The surface this binder covers is a stretch of helices and neighboring loops on the arginine repressor of Bacillota, where nonpolar side chains lie among polar and charged ones.

The target's sequence: MMYTKKRRLEKILELIEKQNIQTQDELVTYLNEAGYNVTQATVSRDIKNLRLVKVALDNNVFVYARSEQTNQKNFDEKLREVFSSSVISINPAGNIIVVKTISGAAQAAASAIDKAGFREIVGSIAGDDTIMIVTKTEKHSEYVCSKLSEMRS

The starting design, a helical minibinder of 69 residues: SYPFIYRFIDRVNKVLKSGDVSKEEIKRMIRVLRPLARIIEEDEDKDEESNKLLKAMYRLIYKLERALQ

Computed backbone of the complex, before any changes:
Amino acid sequence: MMYTKKRRLEKILELIEKQNIQTQDELVTYLNEAGYNVTQATVSRDIKNLRLVKVALDNNVFVYARSEQTNQKNFDEKLREVFSSSVISINPAGNIIVVKTISGAAQAAASAIDKAGFREIVGSIAGDDTIMIVTKTEKHSEYVCSKLSEMRS
Amino acid sequence: SYPFIYRFIDRVNKVLKSGDVSKEEIKRMIRVLRPLARIIEEDEDKDEESNKLLKAMYRLIYKLERALQ
Repeated sequence: MMYTKKRRLEKILELIEKQNIQTQDELVTYLNEAGYNVTQATVSRDIKNLRLVKVALDNNVFVYARSEQTNQKNFDEKLREVFSSSVISINPAGNIIVVKTISGAAQAAASAIDKAGFREIVGSIAGDDTIMIVTKTEKHSEYVCSKLSEMRS
Repeated sequence: SYPFIYRFIDRVNKVLKSGDVSKEEIKRMIRVLRPLARIIEEDEDKDEESNKLLKAMYRLIYKLERALQ
């Protein structure tokens, strides 16, 4: 049976969502029962890699859970993928940037731009396949355009 | 809720019905749908509306993959 680090990490995330796992030994037990053949040292490294934390479930019960930082990082990566997959072209027009997307994807791509948090952007609107972004100056437009082009790749 | 996802789904359905869509465009639509579905799937505050949307998105991906052959 194929056994990879990725599949093991995915199983850990599944287990902590479905079980109230309080100790590393419990996690080792569940993983070995699932066929992963792991040691406590491996699980300890996996916990650190996944940035798992213990949270209070009730009274004096603490269970492993995902941290907010891990969830935010995965969210940003997926939004960037949406942007890179949907955007056809990015062109400056003075202090305006016109972003063309595949049909129906402009608002999804605009969500990625909003998350990027450009201070240089005064505002933007998104239609069906076009995003219009307004900057204060042409230099700001050139800067934002270059950064959006980097997000595309 | 996710109004921009519903808008994109509606557009993809209309493009499929027209039948005049390139294989490259279909591939792009799948590449956009998959990460959007993952965002919803991994949302800790997912509700019944989100689960219905997720099912609709996976059904749409299936239709698009069939259109590629």

Every structure and every change in binding described here is computed, not measured. In each round, a script edits the binder that has fared best so far, the current lead.

What's the binding verdict on R7N with F8Y, in the binder's first helix? Unfavorable: predicted binding is weaker. Beforehand, R7 hydrogen-bonds to the target's Q107, and F8 rests on the target's I102, G104 and A105. The variant cannot be placed reliably on the target. A shorter side chain at 7 or an added hydroxyl at 8 could be responsible, and both edits are dropped.

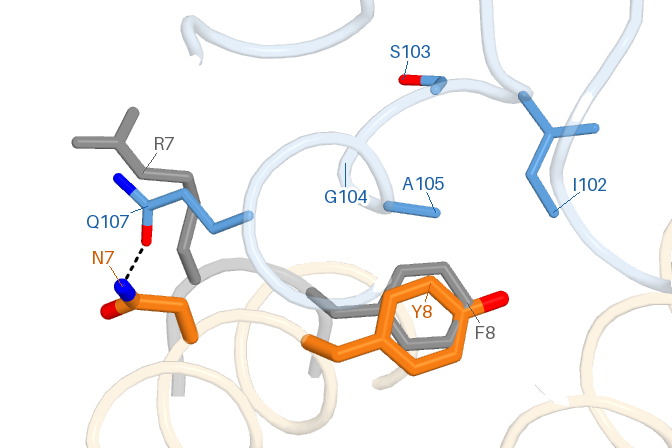
R7N and F8Y near target I102 through A105 and Q107, with old side chains gray, new ones orange and target residues blue. Dashes in these pictures mark polar contacts in a single prediction; the text follows the consensus of the predictions, so the two can differ.

Can you say whether R28L, in the second helix, raises binding? It doesn't; it is predicted to lower it. R28 lies against the target's I102 and hydrogen-bonds to the backbone of its S85 and V87. Leucine cannot make those bonds, and its branched shape may fit poorly, but with no trustworthy model of the complex the cause stays open. The starting design remains the current lead.

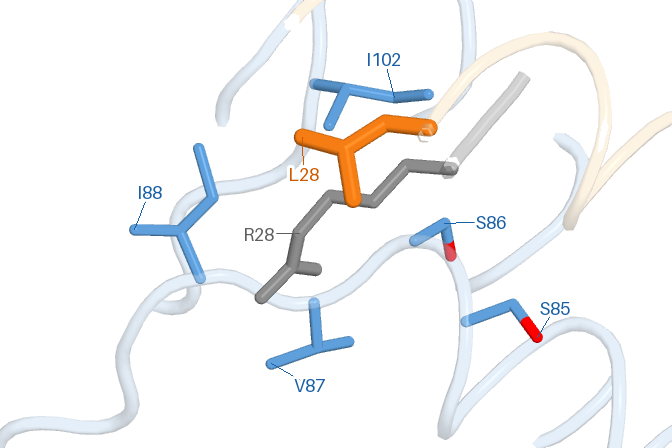
R28L with target S85 through I88 and I102.

Is the variant with F8G and M29I worse at binding than the current lead? Yes, it is computed to be worse. Glycine removes the ring covering the target's I102, G104 and A105, and tends to loosen a helix. The binder's M29, in the second helix, only grazes I102. That makes F8G the likelier cause, though the edits come together and the variant's placement is uncertain.

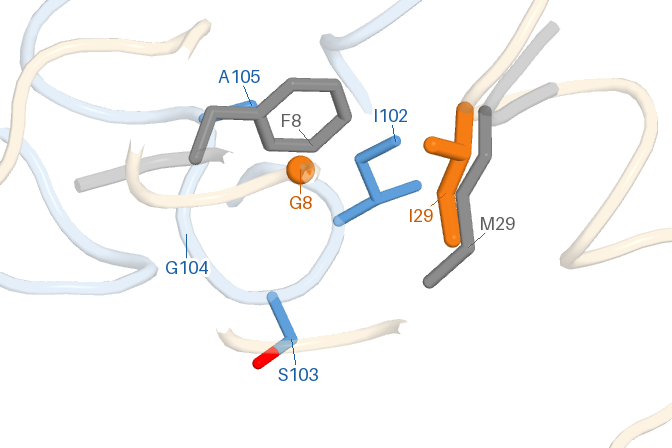
F8G and M29I near target I102 through A105, with the variant laid onto the earlier design's pose.

What's the verdict on E25Y, K27R and P35A, all in the second helix? Favorable: predicted binding is stronger. E25 has no lasting contact, whereas Y25 settles against the target's I102 and hydrogen-bonds to the backbone of its S103. A35 keeps proline's contacts with target E81 and V82, gives up K78, and should suit a helix better. Position 27 stays out of the interface. The credit cannot be divided, and all three edits carry forward.

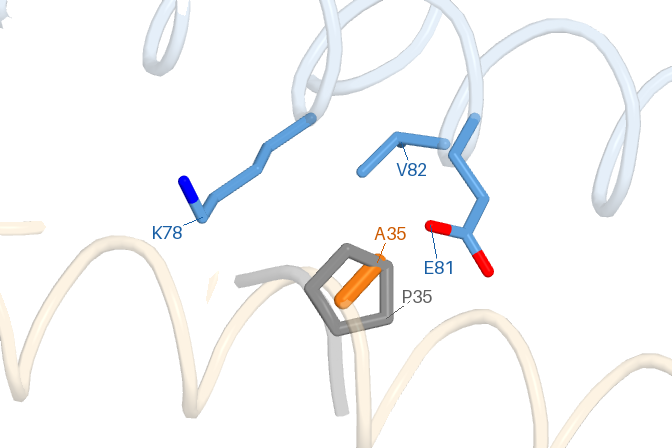
P35A with target K78, E81 and V82.

Do I39L and E42S, farther along that helix, raise binding? They do, by prediction, and both are kept. Like isoleucine, L39 nestles among the target's F75, K78 and L79, but it also reaches V82, perhaps fitting this largely nonpolar patch better. S42 gives up a salt bridge to target K78 and only brushes the surface. Elsewhere, the binder's Y2 comes to rest on target F75, and its E44 on target N71.

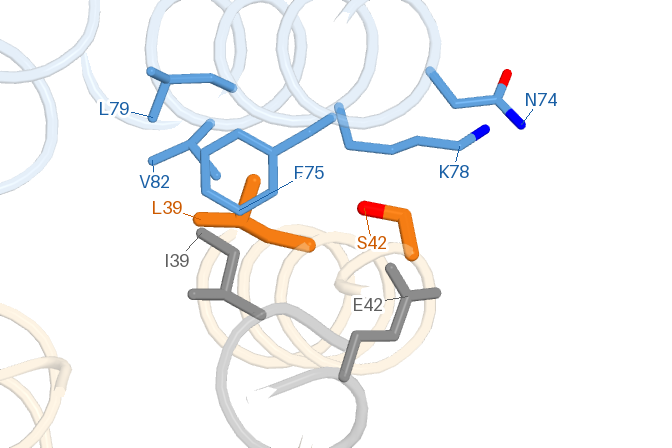
I39L and E42S with target N74, F75, K78, L79 and V82.

Is the E44D variant worse than the current lead? No, its modelled binding is equivalent. In this binder loop, either acid touches and hydrogen-bonds to the target's N71. The binder's Y2 leaves target F75, and its R7 loses a salt bridge to target D128, at no evident cost. E44 stays.

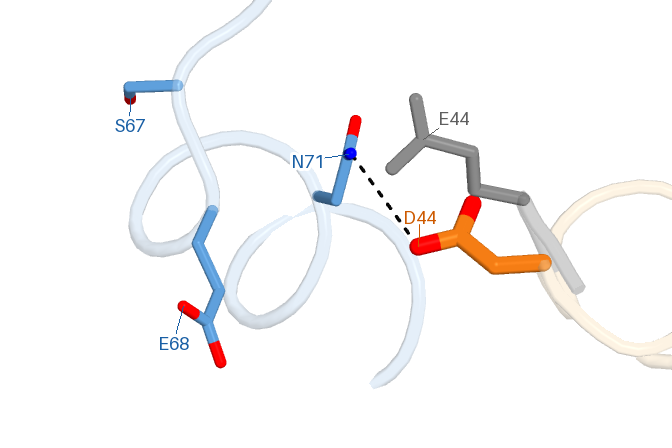
E44D with target S67, E68 and N71.

How does binding fare with R7E and R38Q? Unfavorably: it is expected to weaken. In the current lead, R7 pairs with the target's D128, and R38, in the second helix, with the target's E81. Afterward E7 merely skims target G104 and Q107, while Q38 leans on target K78. Removing positive charge from near these acids, and adding a negative one, plausibly hurts. Neither edit is kept.

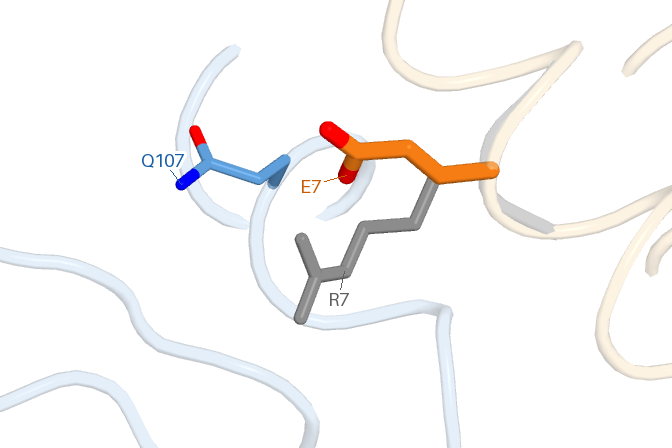
R7E beside target Q107, with the old binder laid onto the new pose.

Would you say that Y2V, F4Q and L36A raise binding? They don't; predicted binding falls sharply. Near the binder's N-terminus, V2 loses tyrosine's contact with target F75. In the first helix, Q4 trades the ring's seat on target Q107 and A108 for contact with S111 and a hydrogen bond to D114. In the second, A36 scarcely reaches target V82, where leucine sat. The binder's S1 and I5 also meet S111, while its Y25 slips off target I102. The new contacts apparently cannot repay so much lost nonpolar packing, and the current lead stands.

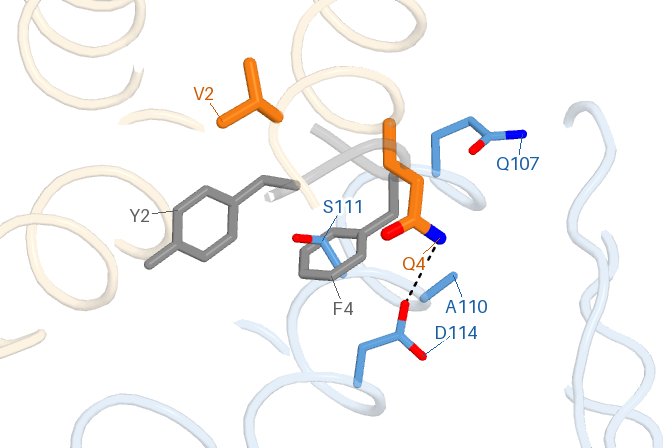
F4Q and Y2V near target Q107, A110, S111 and D114, with the old binder laid onto the new pose.

Is the variant with F4A and Y25R worse than the current lead? Yes, it is predicted to be worse. A4 still meets the target's Q107 and A108, though with a much smaller side chain. R25 loses tyrosine's hold on target I102 and the S103 backbone, only glancing off S103. Either lost ring could matter, and both stay in the current lead.

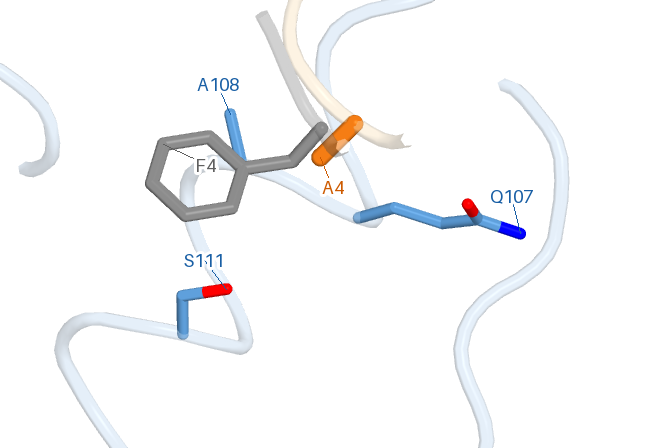
F4A with target Q107, A108 and S111.

What's the binding verdict on R11H, in the first helix? Indifferent: no real change is predicted. R11 lies over the target's S103 and G104, hydrogen-bonds to S103 and forms a salt bridge with D128. H11 simply rests on S103, and the binder's Y25 loses its hydrogen bond too. The contacts do not explain why this costs so little. R11 stays.

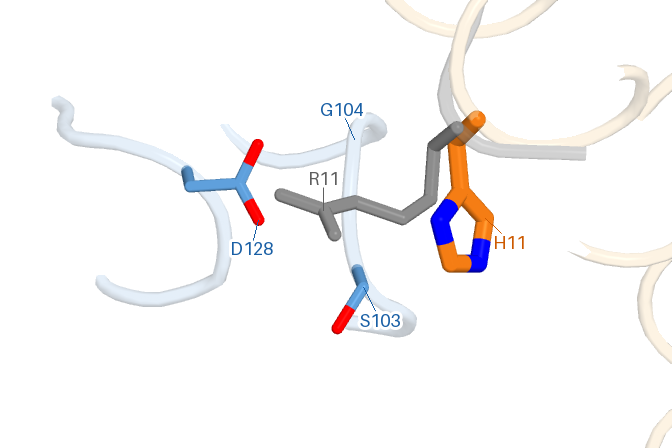
R11H with target S103, G104 and D128.

Does Y25F raise binding? It doesn't; it lowers computed binding greatly. The edit removes only the hydroxyl that bonds to the target's S103 backbone, yet no dependable bound arrangement emerges. The hydroxyl may help seat the ring against target I102. Still, that bond disappears harmlessly in the previous round, so it cannot alone explain a drop this large. Y25 is retained.

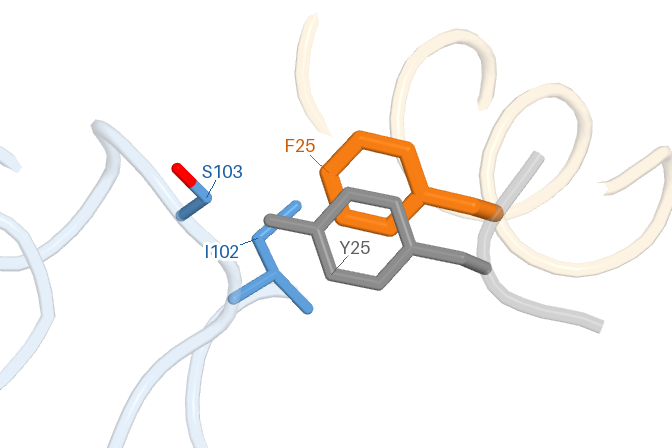
Y25F with target I102 and S103.

Is the variant with R28A and M57I worse than the current lead? No, it is predicted to be better, and both edits carry forward. A28 gives up arginine's hydrogen bond to the target's S85 backbone but still touches I102. Position 57, in the third helix, has no lasting target contact before or after. The bond is evidently dispensable here, so leucine's earlier trouble at 28 may have been its shape, although this gain could also come from M57I acting within the binder.

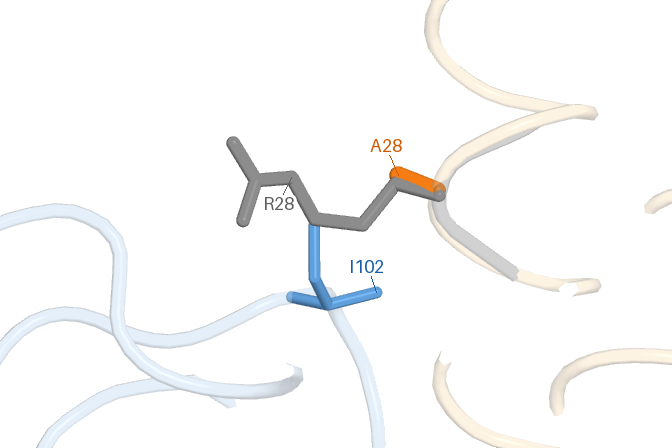
R28A beside target I102, with the old binder laid onto the new pose.

What's the verdict on R31K, in the second helix? Indifferent: modelled binding hardly moves. Lysine rests on the target's S85, which arginine only grazes, and the charge is the same. The edit is not kept.

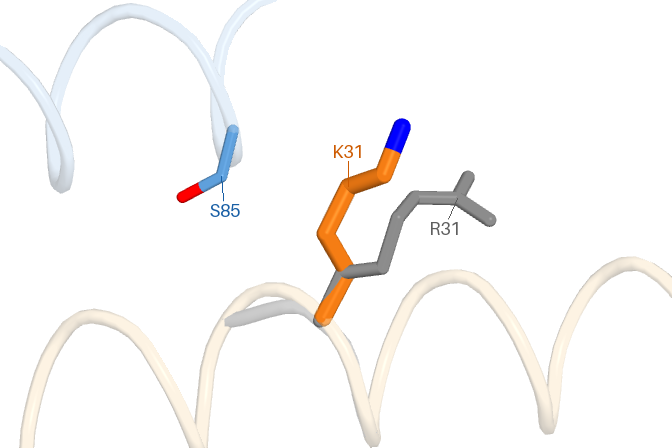
R31K beside target S85, with the old binder laid onto the new pose.

Can you say whether Y2R raises binding? It doesn't; predicted binding is flat. Y2 touches the target's F75 only lightly in this comparison. R2 lies against that ring, and the binder's S42 picks up target N74, but added contact brings no clear benefit. The current lead is unchanged.

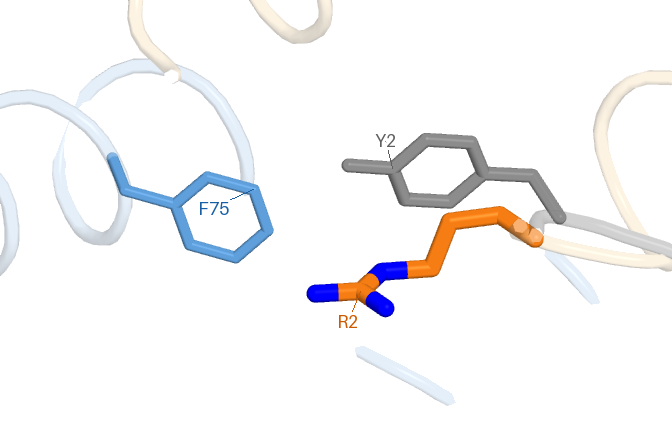
Y2R with target F75.

Is the E44P variant worse at binding than the current lead? No, it is computed to be better, and it takes over. Both glutamate and proline sit against the target's N71, so the contacts do not explain the gain. Proline may stiffen the loop after the second helix in a useful shape.

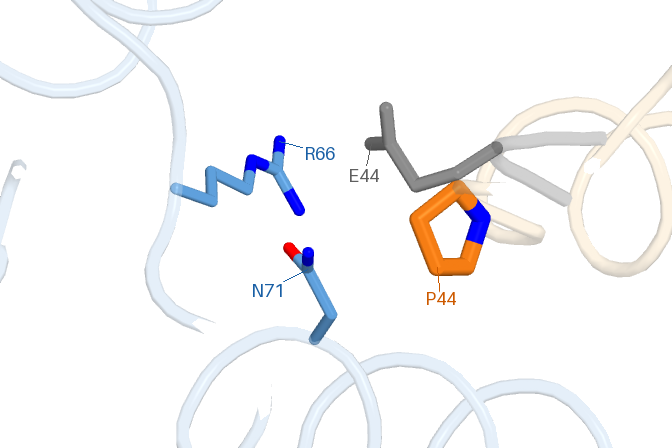
E44P with target R66 and N71.

What's the verdict on R11H in this newer background? Indifferent again, with no real change in predicted binding. This time histidine keeps contact with the target's S103 and G104 and hydrogen-bonds to the S103 backbone, while the binder's V32 gains target I102. The salt bridge to target D128 seems optional, though R11 remains.

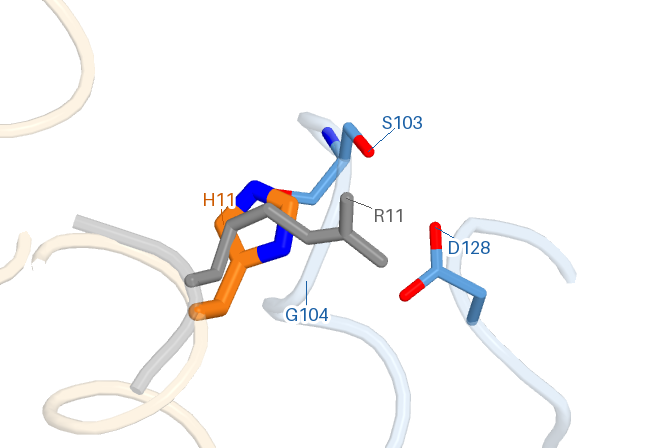
R11H beside target S103, G104 and D128.

Does D10N, in the first helix, raise binding? It doesn't; computed binding stays level. Neither side chain holds a contact with the target, which probably explains why removing the charge matters little. The edit is dropped.

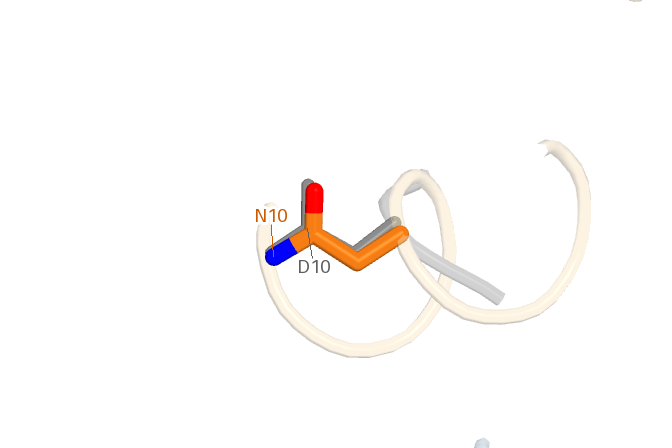
D10N, with no target residue close enough to be drawn.

Is the Y2M variant worse than the current lead? No, it is predicted to bind better, and the edit is kept. Both residues lie against the target's F75. Flexible, nonpolar methionine may mold to that ring better than tyrosine or charged arginine, though the contacts alone do not show it.

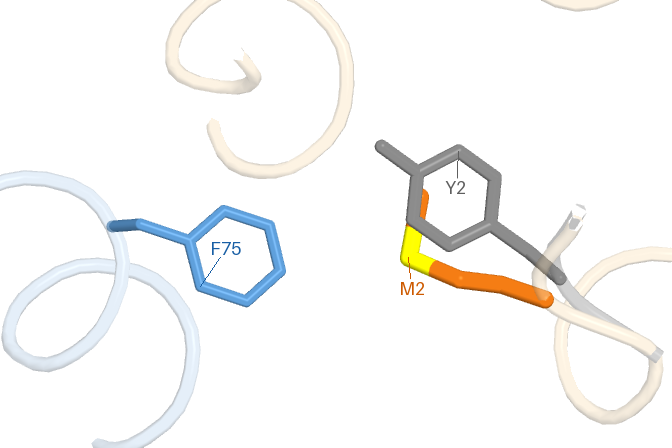
Y2M with target F75.

That variant is the best overall, and its predicted binding is far better than the starting design's, with a confidently modelled interface. It carries Y2M, E25Y, K27R, R28A, P35A, I39L, E42S, E44P and M57I.

Its sequence: SMPFIYRFIDRVNKVLKSGDVSKEYIRAMIRVLRALARLIESDPDKDEESNKLLKAIYRLIYKLERALQ

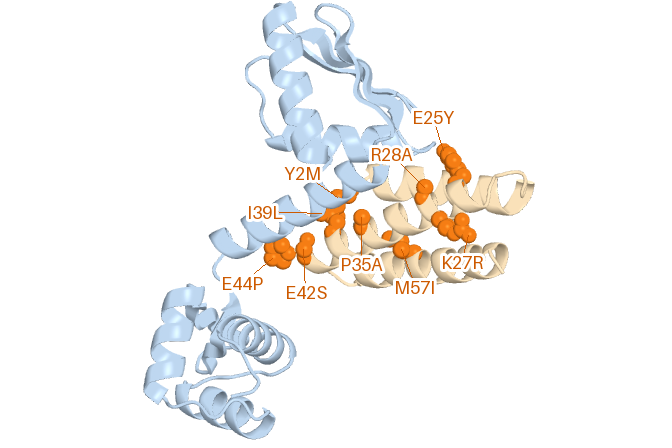
The whole final complex, with the target pale blue, the binder pale orange and side chains that differ from the start as orange spheres.

So what does this target want from a binder? On the target's helical patch of F75, K78, L79 and V82, the predictions favor nonpolar side chains: methionine at binder position 2, leucines at 36 and 39, and alanine at 35, with proline at 44 beside target N71. On the target's stretch from I102 to A108, they favor designs with phenylalanines at 4 and 8, a small residue at 28 and, most clearly, tyrosine at 25. Of these preferences, only those at 2, 25 and 44 rest on single edits.

Around those patches, the predictions favor keeping the binder's arginines at 7 and 38, tested only as a pair, and accept arginine or histidine at 11 against target S103. They argue against stripping the hydroxyl from the binder's Y25, placing leucine at 28, making the face near target D128 and E81 more negative, and trading the large nonpolar side chains at 4, 8 and 36 for small or polar ones.